The target is a cupin domain-containing protein from Pseudomonadota, and the sequence shown may be one domain of it.

Target sequence: MHKFIALGVMAMCFCTSTVHAATKVTPLLVHDLKGIPGKEGAMLRVDYAPGESDPIHRHNASVFVYVLKGAITMQVKGQAPVTLHEGQTFFEGPDDVHLLGQNASKTEPAEFLAFFVKDKLVPFIFPVH

The site centres on a target strand, Lys24 to Val30, and a largely hydrophobic loop, Leu121 to Pro127, with Leu44, Arg45 and Pro55 also contributing. All structures and binding outcomes here are computed, not measured.

Starting nanobody, numbered sequentially along the chain: QVKLQESGGGLVQPGESLTLSCAVSVRIFSLYDLGWYRQAPGKQREMVASIDSDGSTEYLDSVKGRFTVSRDNTKNTVKLQMNSLKPEDTAIYYCNAWRVVDLTLYIYWGQGTQVTVSS

Here is the predicted structure of the unmutated complex.
Amino acid sequence: MHKFIALGVMAMCFCTSTVHAATKVTPLLVHDLKGIPGKEGAMLRVDYAPGESDPIHRHNASVFVYVLKGAITMQVKGQAPVTLHEGQTFFEGPDDVHLLGQNASKTEPAEFLAFFVKDKLVPFIFPVH
Amino acid sequence: QVKLQESGGGLVQPGESLTLSCAVSVRIFSLYDLGWYRQAPGKQREMVASIDSDGSTEYLDSVKGRFTVSRDNTKNTVKLQMNSLKPEDTAIYYCNAWRVVDLTLYIYWGQGTQVTVSS
């Protein structure tokens, strides 16, 4: 009886990693938009670990996505989810609610560019309640 | 108050080396990603090297093998070792720190330090 309990706990502890690489955001370029006062352009690189997903959010910005590596699944409220592969693109407008943003793979990383046109003094992401 | 201060810039000859250092006054430095960016006259600011909170590094292709980024979590510093310097490396070099907290990206910049490689 004690042997089976110890073996089960050992297997469960070994199979559950408490450390997954979280979503990583790297600011590649941030620049004022000459001729559009109060706006900035920001190019972010986003790295999804296998199985990574974002919470529901909005950007209050125009966001252009270009997939660099792997595949991602994106959904804006009121639209069907889409799976994007390398070289494919996606757009989110300032009024869109981002319902789903995730790595399409449980085993491989994914990477994409997110280019923002946003107000200079606001965050990149707003939570939705 | 967050403060980033670069040091170690100067005038050097081609082929020489410089070490840039940046003191980063943030709460819990070990949780930040750090980077070095540069801006040459008439050009856009570009990322040169980065080192994340786990110590993983990335480099601009044109500096790979010549530049090394490192961090010291006990001294709250990030350094850029620049070897085999070329005239095209002439720029203002900026230290940068960023972190995502509750879906908010916080980005902080230093004032910059000039690196000049004579032509």

The binder's CDR3 lays hydrophobic side chains across the strand and loop. In CDR2, Asp52 and Glu58 form salt bridges with target Lys24 and Arg45, respectively. Each round edits the running best, initially this design.

## Round 1: position 100

Val100Phe, in CDR3, is predicted to improve binding and is carried forward. Valine contacts only target Val25, whereas phenylalanine also reaches Thr23 and Ile125. The larger ring probably helps by spanning the gap between strand and loop.

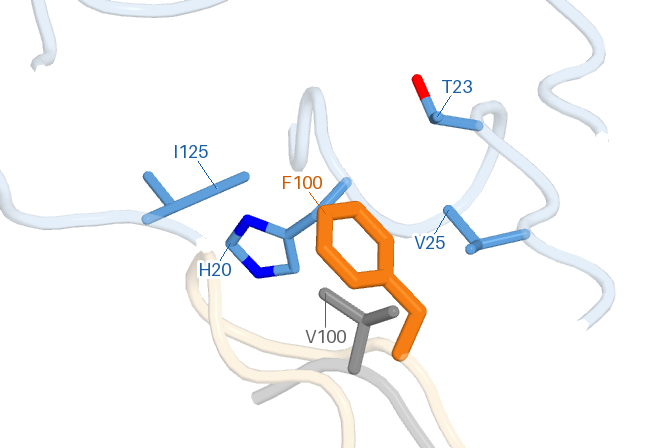
Val100Phe, with the old side chain gray, the new one orange, and target His20, Thr23, Val25 and Ile125 blue. Here and below, any dashes link polar atoms that lie close in one sampled model; a bond that most other predictions lack is treated as absent in the text.

## Round 2: positions 105 and 106

With Leu105Gly and Tyr106Met in CDR3, predicted binding is stronger, and both edits join the running best. Leu105 lay against target Val25, Leu44 and Phe124. Glycine instead forms a backbone-to-backbone hydrogen bond with Phe124, while binder Phe100 leaves target Thr23 and takes over Leu44 and Phe124. Met106 rests on target Val122 and Pro123, where tyrosine had no lasting contact. Either edit could explain the gain.

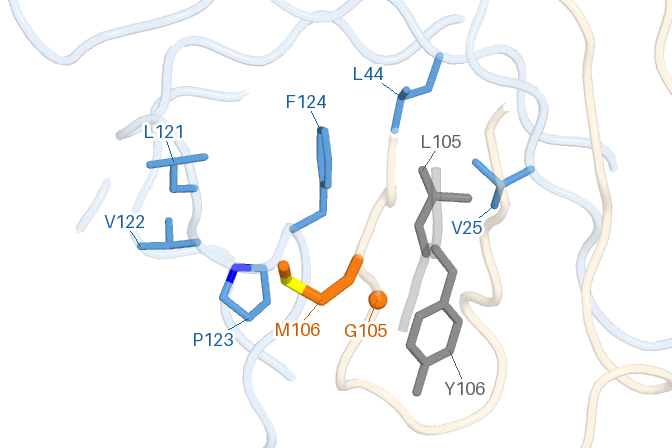
Leu105Gly and Tyr106Met with target Val25, Leu44 and Leu121 to Phe124.

## Round 3: position 105

The reversion Gly105Leu ranks lower and is dropped. Leucine regains its old contacts, but the backbone hydrogen bond disappears and binder Phe100 loses target Leu44 and Phe124. Since Met106 stays, this isolates a benefit from glycine, which probably lets the backbones approach and leaves room for the ring.

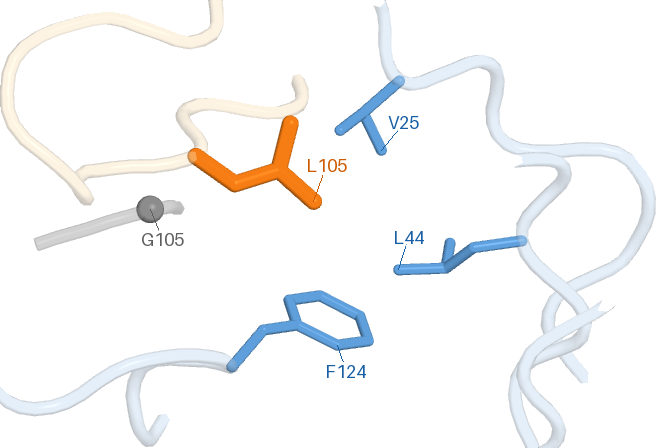
Gly105Leu with target Val25, Leu44 and Phe124.

## Round 4: positions 100 and 105

Together, Phe100Ile and Gly105His are predicted to impair binding greatly, so neither is kept. Isoleucine holds target Val25 but gives up Leu44, Phe124 and Ile125. Histidine preserves the backbone hydrogen bond, which points to the missing ring as the likelier cause, though the edits are not separated.

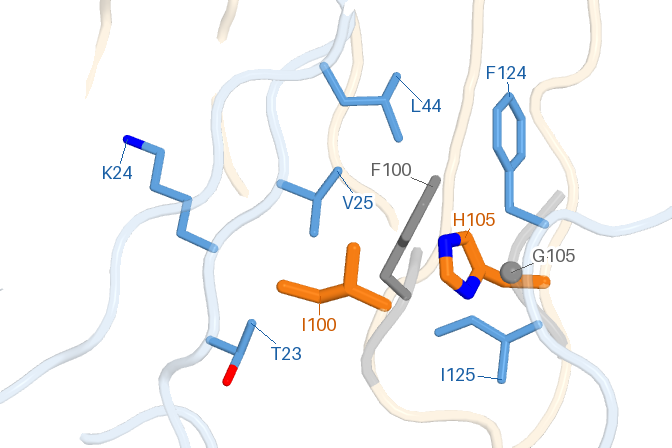
Phe100Ile and Gly105His with target Val25, Leu44, Phe124 and Ile125.

## Round 5: positions 96 and 101

Asn96Ser and Val101Lys, both in CDR3, make predicted binding much stronger and are carried forward. Lys101 reaches target Ala22, whereas valine had no stable partner. Binder position 96 makes no lasting target contact before or after, and binder Trp98 loses its packing against target Val25 and Thr26. These contacts do not explain so large a gain, and neither edit can be credited alone.

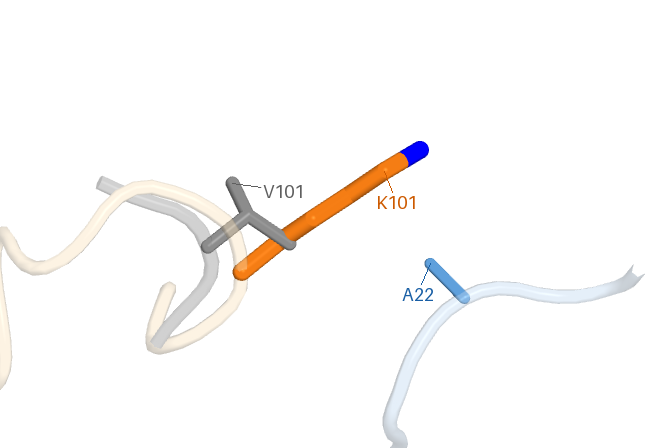
Val101Lys with target Ala22.

## Round 6: positions 58 and 103

Glu58Asp in CDR2 and Leu103Asn in CDR3 are expected to hurt, and the running best stands. The shorter aspartate still pairs with target Arg45. Asparagine keeps target Pro127 but loses leucine's contacts with Pro55 and Ile125, suggesting that a polar amide suits this nonpolar patch poorly.

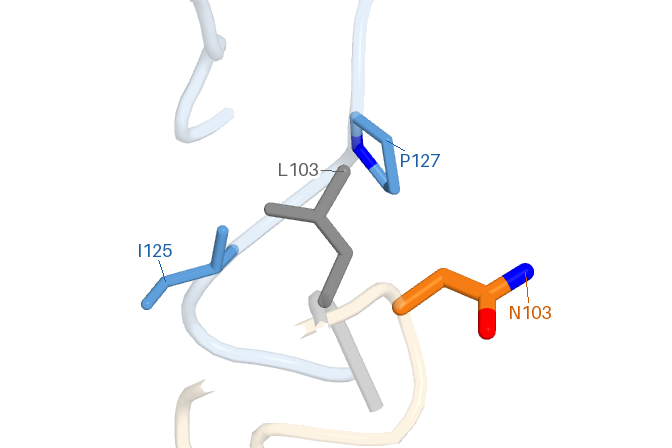
Leu103Asn, with the old binder overlaid on the new pose, beside target Ile125 and Pro127.

## Round 7: positions 33 and 100

Combining Asp33Glu in CDR1 with Phe100Gly sharply reduces predicted binding, and both are discarded. Either acid at binder position 33 only grazes the target strand. Gly100 gains a backbone hydrogen bond to target Val25 but gives up all the ring's packing. Binder Leu103 shifts from target Pro55 and Pro127 toward Val25 and Phe124, apparently without making up the loss.

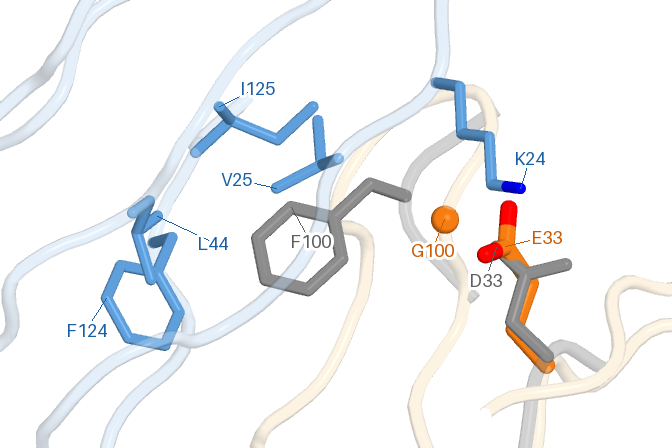
Phe100Gly and Asp33Glu with target Lys24, Val25, Leu44, Phe124 and Ile125.

## Round 8: positions 103 and 105

The design with Leu103Gly and Gly105Glu ranks lower and is set aside. Gly103 merely brushes target Ile125, leaving the patch that leucine covered. Glu105 loses the hydrogen bond to target Phe124 and brings a charge near the hydrophobic loop, while binder Phe100 loses target Ile125. Both edits plausibly contribute.

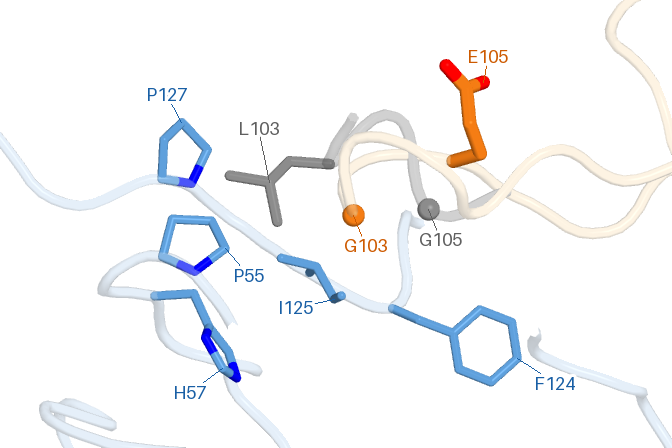
Leu103Gly and Gly105Glu with target Pro55, His57, Phe124, Ile125 and Pro127.

## Round 9: positions 52 and 98

After Asp52Gln in CDR2 and Trp98Phe in CDR3, predicted binding is much weaker, and neither is retained. Neutral glutamine cannot keep the salt bridge to target Lys24. Phenylalanine still sits against target Pro27 but lacks the indole NH that can hydrogen-bond to the Val25 backbone. Binder Met47 also loses target Thr26. Removing both polar anchors probably loosens the hold on the strand.

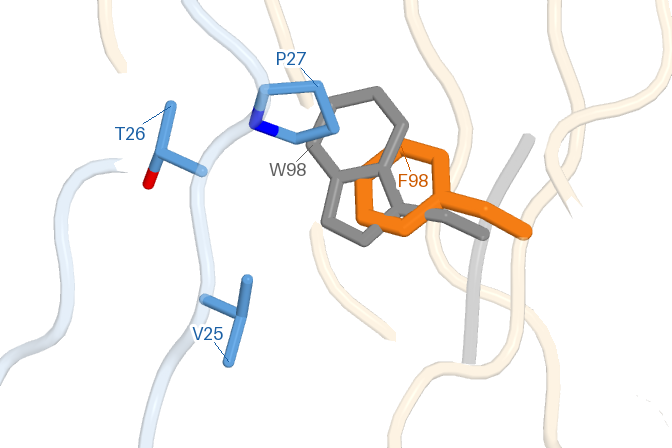
Trp98Phe with target Val25, Thr26 and Pro27.

## Round 10: positions 100 and 106

Phe100Leu with Met106Tyr is expected to hurt considerably and is not adopted. Leucine retains target Val25 and Phe124 but misses Leu44 and Ile125, and binder Asp52 loses its packing against target Lys24. Tyrosine covers target Val122 and Pro123 as methionine did, so the smaller side chain at 100 is the more visible suspect.

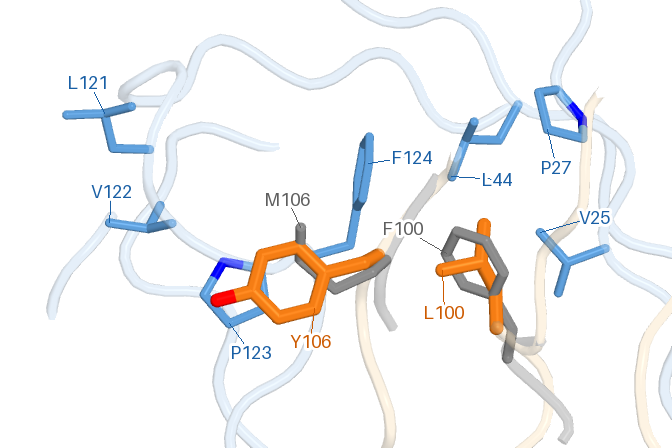
Phe100Leu and Met106Tyr with target Val25, Pro27, Leu44 and Leu121 to Phe124.

## Round 11: positions 100 and 103

Phe100Val and Leu103Arg reduce predicted binding, leaving the running best as it is. Valine reaches only target Val25 and Phe124, and charged arginine finds no steady partner in place of leucine's nonpolar patch. New contacts from binder Lys101 to target Thr23 and binder Met106 to target Leu121 seem insufficient to compensate.

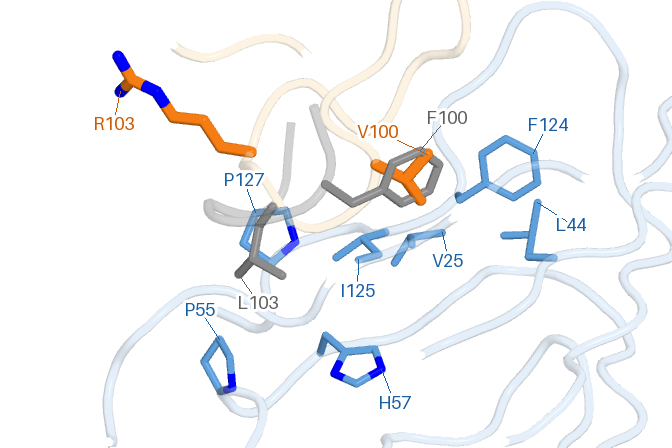
Phe100Val and Leu103Arg with target Val25, Leu44, Pro55, Phe124, Ile125 and Pro127.

## Round 12: position 105

Gly105Leu, now in a binder carrying Ser96 and Lys101, ranks far lower and is dropped. As in round 3, the backbone hydrogen bond goes and leucine displaces binder Phe100 from target Leu44 and Phe124. The two side chains appear to compete for one space. Binder Met106 also loses target Val122, which may add to the penalty.

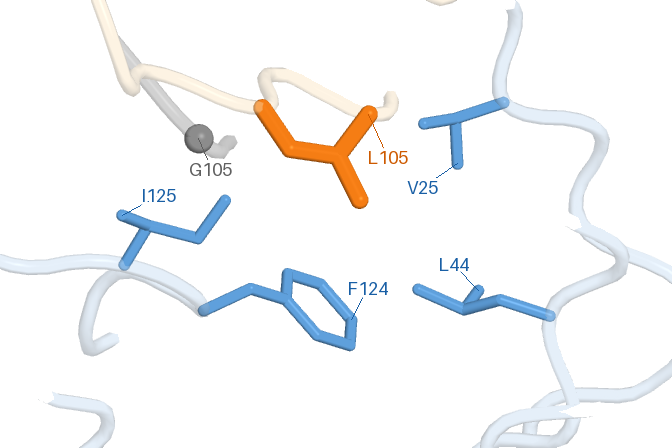
Gly105Leu with target Val25, Leu44, Phe124 and Ile125.

## Round 13: position 104

Thr104Ile in CDR3 leaves predicted binding essentially unchanged and is not carried forward. Threonine only skims target Pro123, and isoleucine adds just a glancing contact with Ile125. The extra hydrophobic surface probably stays mostly unburied.

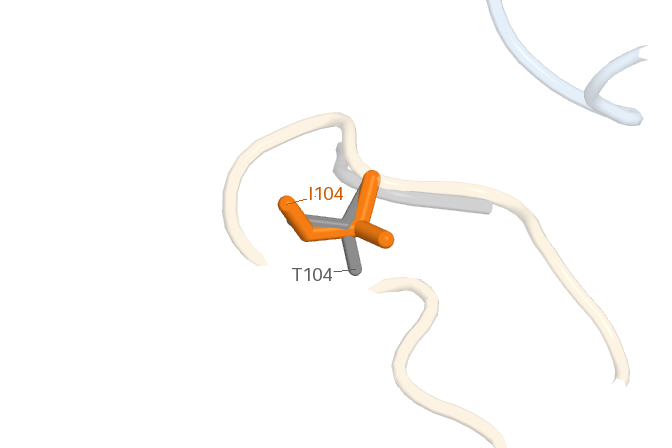
Thr104Ile, with no target residue close enough to be drawn.

## Round 14: positions 100 and 106

Phe100Val and Met106Phe are predicted to impair binding severely, and both are rejected. Phe106 keeps methionine's partners, target Val122 and Pro123, while Val100 contacts only target Val25. An aromatic ring at 106 apparently cannot replace the one bridging strand and loop.

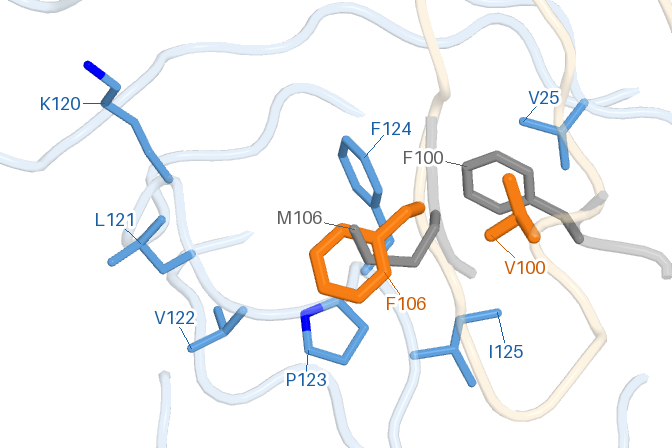
Phe100Val and Met106Phe with target Val25 and Lys120 to Ile125.

## Round 15: positions 52 and 100

With Asp52Asn and Phe100Ile, predicted binding is weaker, so neither is kept. Asparagine stays against target Lys24 without the salt bridge. Isoleucine reaches target Val25, Leu44 and Phe124 but not Ile125, and binder Leu103 loses target Pro55 and Ile125. Lost charge pairing and thinner packing may both matter.

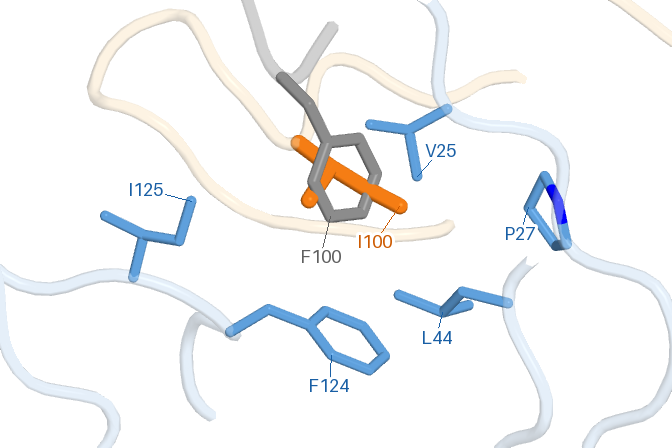
Phe100Ile with target Val25, Pro27, Leu44, Phe124 and Ile125.

## The final design

The overall best comes from round 5 and carries Asn96Ser, Val100Phe, Val101Lys, Leu105Gly and Tyr106Met. It ranks far above the start, and its interface is predicted with confidence.

Final sequence: QVKLQESGGGLVQPGESLTLSCAVSVRIFSLYDLGWYRQAPGKQREMVASIDSDGSTEYLDSVKGRFTVSRDNTKNTVKLQMNSLKPEDTAIYYCSAWRFKDLTGMIYWGQGTQVTVSS

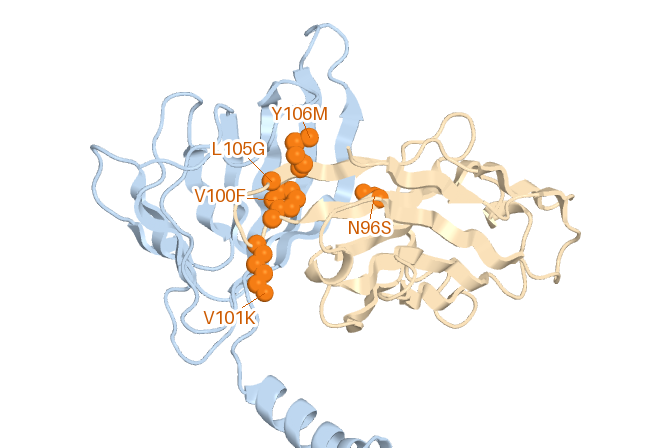
The final complex, with the target pale blue, the binder pale orange and side chains that differ from the start as orange spheres.

## What this target wants from a binder

The predictions favor phenylalanine at binder position 100, covering target Val25, Leu44, Phe124 and Ile125, with glycine at 105 leaving it room and hydrogen-bonding to the Phe124 backbone. They also favor hydrophobic Leu103 against target Pro55, Ile125 and Pro127. Binder Met106 covers target Val122 and Pro123, though aromatic residues can make the same contacts. Ser96 and Lys101 are favored as a pair in the binder, for unclear reasons.

The preferred designs keep their polar anchors: acids at 52 and 58 facing target Lys24 and Arg45, and Trp98 bonded to the target's Val25 backbone. The clearest thing to avoid is leucine at 105 alongside Phe100. Smaller residues at 100, polar residues or glycine at 103, and a neutral residue at 52 also accompany weaker predicted binding, although those losses all come from paired edits.